# Designing a nanobody against a Curtobacterium RelE/ParE toxin

The target was a type II toxin-antitoxin system toxin of the RelE/ParE family from Curtobacterium, possibly a single domain of it. The site lay mostly on helices, with a strand and loop near the N-terminus, and mixed charged side chains with hydrophobic ones.

Target sequence: MEIDWPREFNDQLDRLEADTSPRGRRRLQLLTFMLKRLRDLEEAPVQDTAMIKRVRQSRKHLVWRVSHPYVPGVALRVICWFPPTQDRVVVALFSGDKASMGDVFYDTVGTRADRLIDHWLDETKER

Starting nanobody (VHH, 113 residues): QVQLQESGGGLVQPGGSLRLSCAASGTRLRLLELGWYRQAPGKERELVASIFPTGDADYAESVEGRFTISRDNVKNTLYLQMNSLKPEDTAMYYCRDIIRGSWGQGTQVTVSS

Residues are numbered sequentially along each chain, not by an antibody scheme. All structures and binding outcomes here came from computation, and none was measured. Each step made one or more swaps in the binder and was compared with the working design, the best one up to that point.

## Step 1: F52V

Predicted affinity following F52V turned out about the same, so the swap was not kept. In CDR2, Phe52 had rested against the target's Leu28 and Gln29, whereas the smaller valine found no lasting partner. Binder Asp56 lost its salt bridge to target Arg25, but binder Arg28 gained contacts with Pro6, Arg7 and Asn10, perhaps in compensation.

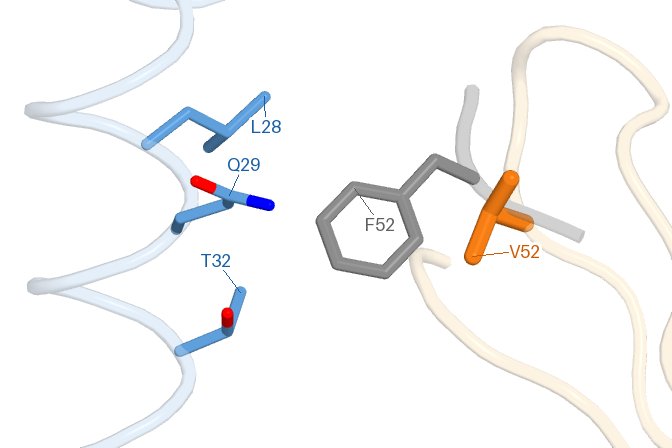
F52V beside target Leu28, Gln29 and Thr32, with the old side chain in gray, the new one in orange and target residues in blue. Here and below, any dashes link polar atoms that lie close in one sampled model; some don't hold up in repeat predictions, and the text doesn't count them.

## Step 2: F52L

F52L was a predicted improvement and became the working design. Leucine gave up the ring's packing against target Leu28 and Gln29 and only grazed Gln29 and Thr32. A flexible aliphatic side chain may have sat more comfortably against this helix, but the contacts did not explain the gain.

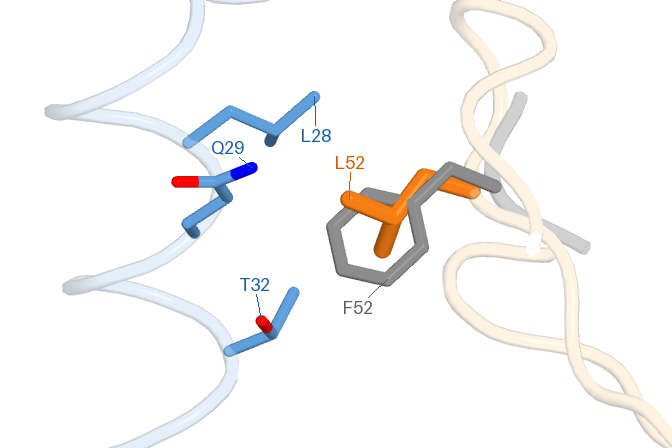
F52L with target Leu28, Gln29 and Thr32.

## Step 3: I99V

The I99V variant showed poorer predicted binding and was dropped. Ile99, in CDR3, had nestled against the target's Thr32, Leu35 and Lys36. Valine kept Leu35, touched Trp5 and made a backbone hydrogen bond to Arg39, but lost Thr32 and Lys36. One carbon smaller, it probably filled this largely nonpolar patch less well.

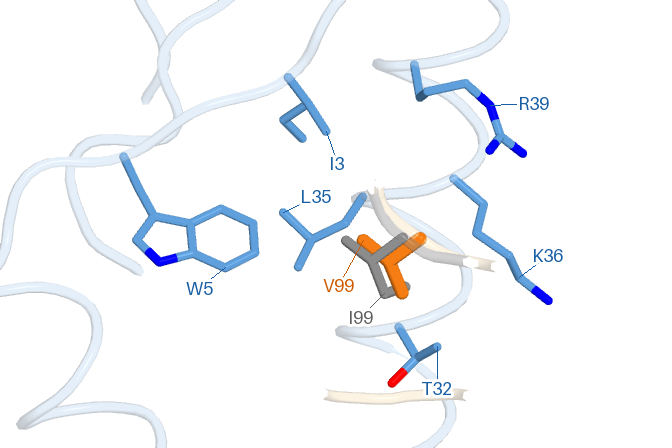
I99V with target Ile3, Trp5, Thr32, Leu35, Lys36 and Arg39.

## Step 4: P53L

All told, the P53L variant was predicted to bind far more weakly, and Pro53 stayed. Both residues lay against target Glu17. The losses came elsewhere: binder Arg30 left Trp5, and binder Arg100 lost its hydrogen bond to the Ile3 backbone. Removing proline may have altered CDR2 in a way these particular neighbours could not accommodate.

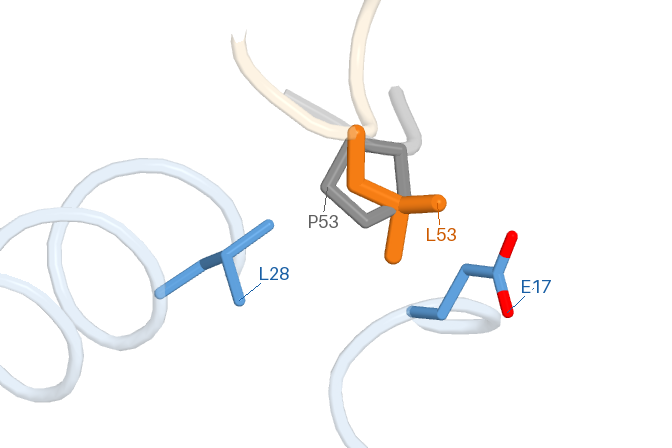
P53L with target Glu17 and Leu28.

## Step 5: I98N

Modelled binding after I98N remained comparable, and the working design stood. Asparagine lost isoleucine's contact with target Lys36 but kept the backbone hydrogen bond to Arg39, which needs no particular side chain. CDR1 meanwhile gained bonds to target Asn10 and Glu17 and lost others to Trp5 and Glu123.

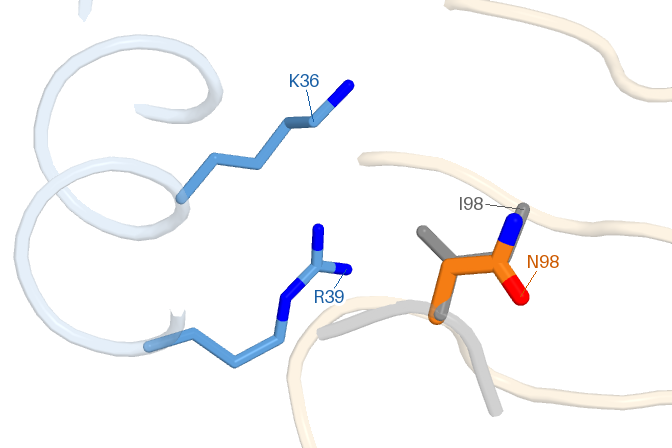
I98N with target Lys36 and Arg39.

## Step 6: L52T

With L52T, the binder was expected to bind less avidly, so leucine was retained. Threonine lost even the light touch on target Gln29 and Thr32, while binder Arg28 gained the same contacts as with valine. Neither short, branched residue matched leucine in this setting, though such faint contacts hardly accounted for the difference.

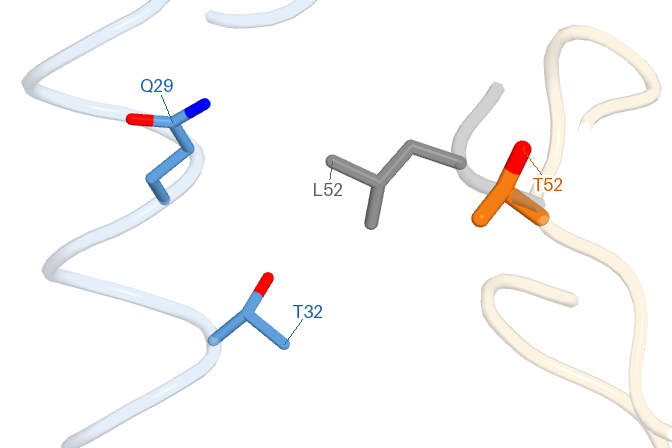
L52T with target Gln29 and Thr32.

## Step 7: R30Q

Computed affinity following R30Q turned out far lower, and the swap was discarded. Arg30, in CDR1, had lain along the target's Trp5, Asn10 and Leu13 and formed salt bridges with Asp14 and Glu17. The glutamine variant could not be placed reliably on the target. A neutral amide cannot form salt bridges, so this acidic pair likely needed a positive partner.

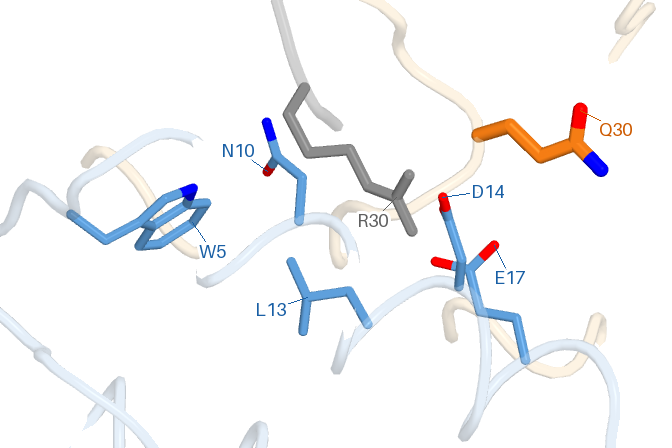
R30Q, laid onto the earlier design's pose, with target Trp5, Asn10, Leu13, Asp14 and Glu17.

## Step 8: L32F, E33D and I99R

Together, L32F, E33D and I99R marked a steep predicted decline, and none was kept. The binder shifted on the target. Its residue 32 moved from target Leu13 to Arg39, Asp33 only brushed the Lys36 that Glu33 had paired with, and Arg99 held no consistent contact. Arginine plausibly suited a nonpolar patch flanked by positive charges poorly, but no single swap could be blamed.

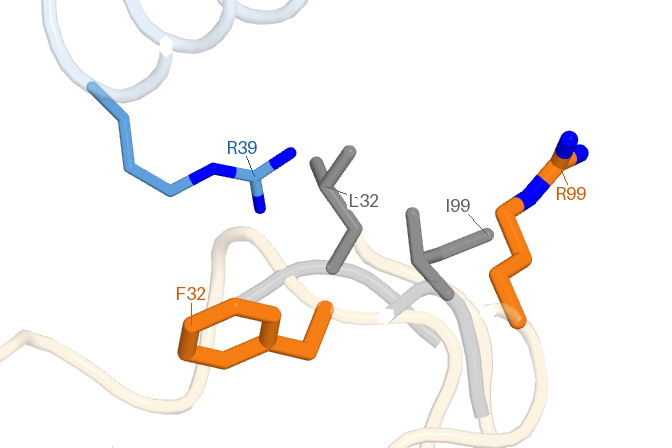
I99R and L32F with target Arg39, the old binder laid onto the new pose.

## Step 9: I99Y

The I99Y variant showed far poorer predicted binding and was set aside. Tyrosine kept target Lys36 but lost Thr32 and Leu35, and the binder again changed position. Binder Leu32 left Leu13, and the salt bridges from Glu33 to Lys36 and Arg28 to Glu123 broke. The ring was probably too bulky for isoleucine's space.

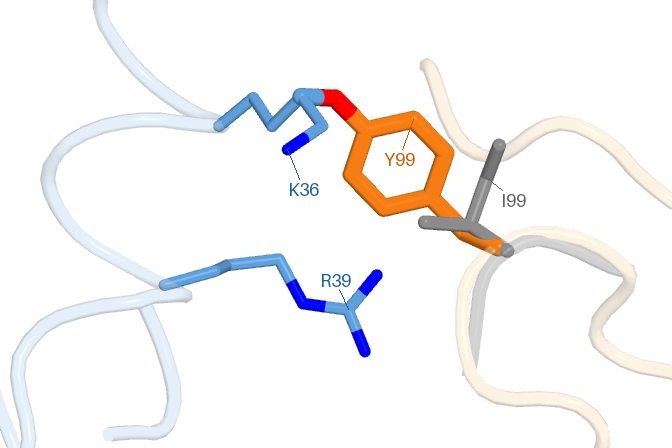
I99Y with target Lys36 and Arg39, the old binder laid onto the new pose.

## Step 10: L29H, R30K and P53L

All told, the variant with L29H, R30K and P53L was predicted to bind more strongly, and it became the working design. Leu29 had lacked a stable contact, whereas His29 hydrogen-bonded to target Asp4 and leaned on Trp5. Lys30 preserved the salt bridges to Asp14 and Glu17 and added a backbone hydrogen bond to Asn10. Leu53 reached Leu28 as well as Glu17.

No swap could be credited individually. Since P53L alone had been strongly unfavorable, its effect apparently depended on the accompanying CDR1 changes.

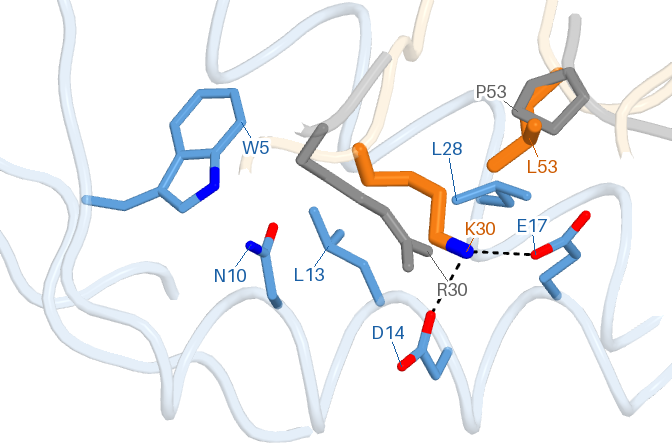
R30K and P53L with target Trp5, Asn10, Leu13, Asp14, Glu17 and Leu28.

## Step 11: E33D

Modelled binding after E33D deteriorated, so Glu33 stayed. Aspartate still formed the salt bridge with target Lys36 but no longer lay against its side chain, suggesting that reach mattered as well as charge. Binder Arg28 also came near target Arg127, a potentially repulsive pairing.

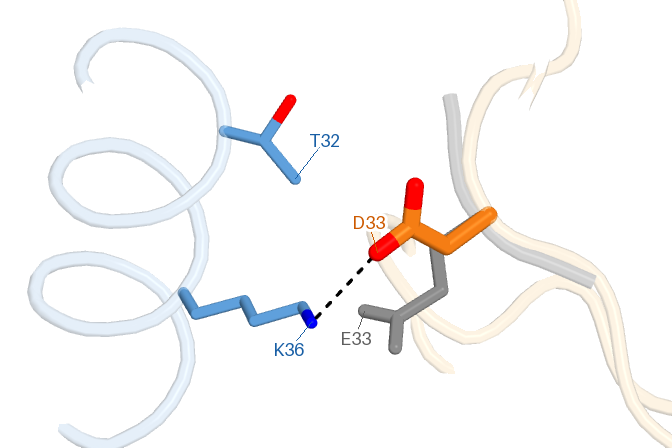
E33D with target Thr32 and Lys36.

## Step 12: L32I and T54N

With L32I and T54N, the binder was expected to bind more avidly, and both were carried forward. Ile32 added target Trp5 to leucine's contact with Leu13, while Asn54 kept threonine's contact with Leu28 and let go of Arg25. Binder Leu52 settled against Leu28 and Thr32, although Leu53 left Leu28 and Glu33 lost its packing against Lys36. Better overall nonpolar fit may have helped, but this step could not separate the swaps.

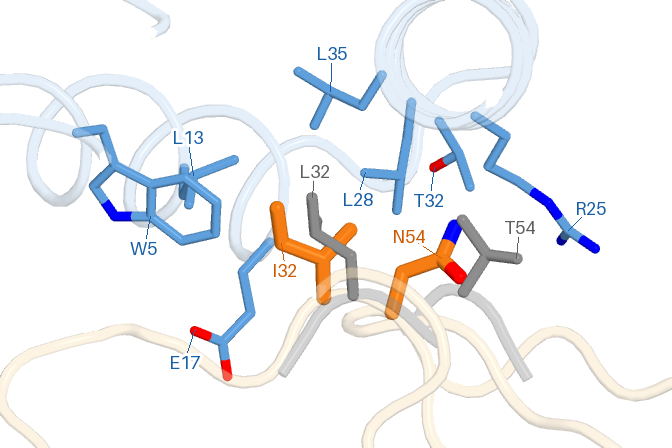
L32I and T54N with target Trp5, Leu13, Glu17, Arg25, Leu28, Thr32 and Leu35.

## Step 13: I32L

Predicted affinity following the reversal I32L turned out essentially unchanged, and Ile32 remained. Leucine touched target Thr32 in place of Trp5 and Leu13, and CDR3 lost packing against Leu35 and Trp5. Either isomer seemed acceptable, which hinted that T54N had mattered more in the previous step.

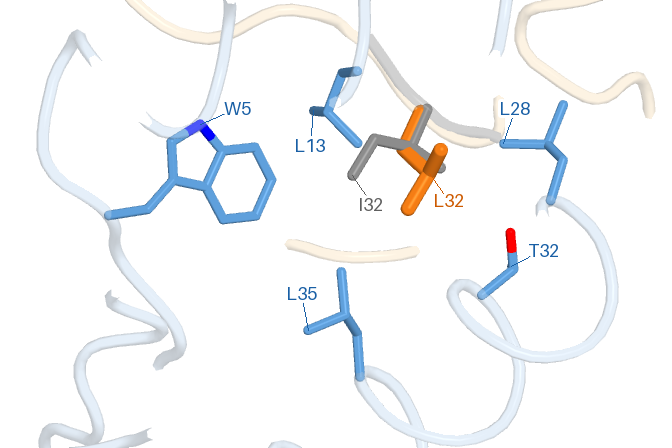
I32L with target Trp5, Leu13, Leu28, Thr32 and Leu35.

## Step 14: I99Y

In this newer background, I99Y brought a large predicted decline and was dropped. Tyrosine kept target Leu35 and Lys36 and traded Trp5 for packing and a backbone hydrogen bond with Ile3. However, binder Arg28 lost its links to Asp4 and the Trp5 backbone, and Ile98 lost its bond to Arg39. The ring seemed to win contacts at its neighbours' expense.

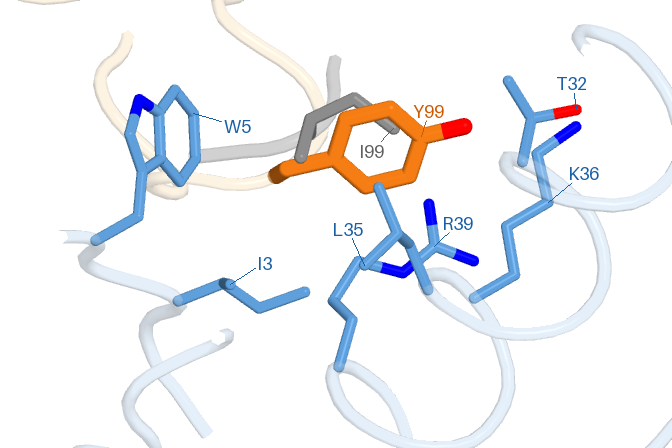
I99Y with target Ile3, Trp5, Thr32, Leu35, Lys36 and Arg39.

## Step 15: D56E

The D56E variant showed much the same predicted binding and was not adopted. The longer CDR2 side chain exchanged aspartate's salt bridge with target Arg25 for a hydrogen bond and packing with Gln29. One polar contact apparently stood in for the other.

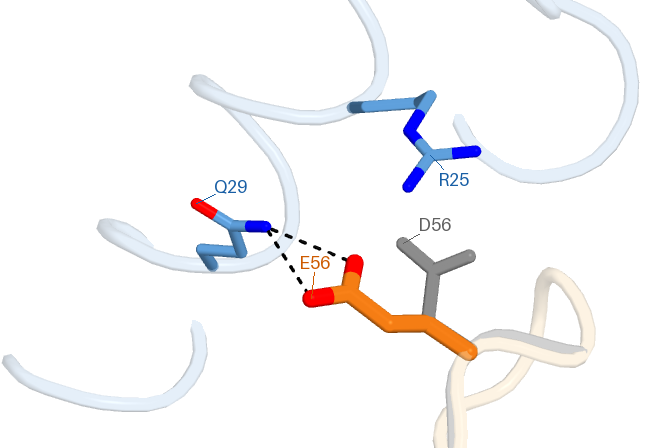
D56E with target Arg25 and Gln29.

## Step 16: L52S

All told, the L52S variant was predicted to bind no differently, and Leu52 stayed. Leucine had lain against target Leu28 and Thr32, while serine only skimmed Leu28. Binder Leu53 regained contact with Leu28, perhaps covering the loss in a way that Pro53 had not when threonine was tried.

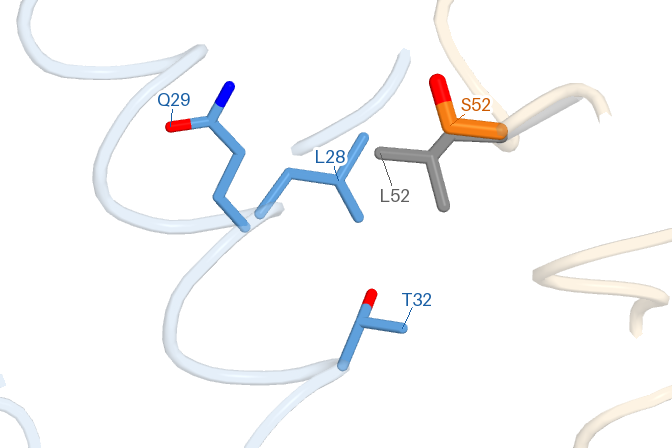
L52S with target Leu28, Gln29 and Thr32.

## Step 17: I98D

Modelled binding after I98D remained comparable, leaving the working design in place. Like isoleucine, aspartate held target Arg39 through a backbone hydrogen bond, and it formed no salt bridge despite the positive charges nearby. As with asparagine, the side chain seemed to matter little.

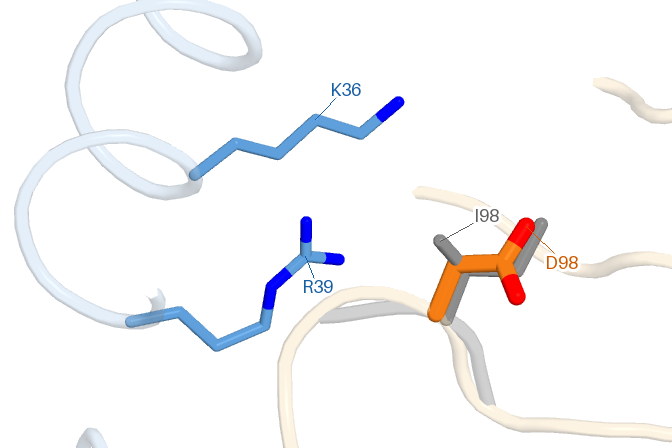
I98D with target Lys36 and Arg39.

## The final design

The best design was the one from step 12, carrying L29H, R30K, L32I, F52L, P53L and T54N. It was predicted to bind far better than the starting nanobody, with a confidently modelled interface.

Final sequence: QVQLQESGGGLVQPGGSLRLSCAASGTRHKLIELGWYRQAPGKERELVASILLNGDADYAESVEGRFTISRDNVKNTLYLQMNSLKPEDTAMYYCRDIIRGSWGQGTQVTVSS

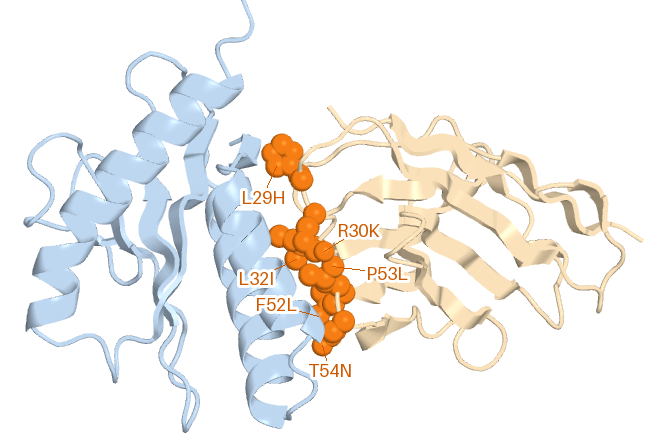
The whole final complex, with the target in pale blue, the binder in pale orange and side chains that differ from the start as orange spheres.

## What this target wants from a binder

The predictions favored a long, positive side chain at binder position 30, facing target Asp14 and Glu17, and glutamate at 33 to reach Lys36. They favored isoleucine at 99, against Trp5, Leu35 and Lys36, and either leucine or isoleucine at 32. Binder Arg28 and Arg100, never swapped, held the target's N-terminal strand and its acidic residues, joined by His29.

In CDR2, the favored set was Leu52, Leu53 and Asn54, covering the surface around target Leu28 and Glu17, though the preferences at 52 and 53 depended on context. Position 56 accepted either acid, and position 98 tolerated varied side chains because it bonded through its backbone.

The predictions argued against removing the charge at 30, shortening the acid at 33, placing a smaller or aromatic residue at 99, and introducing Leu53 without the accompanying CDR1 changes.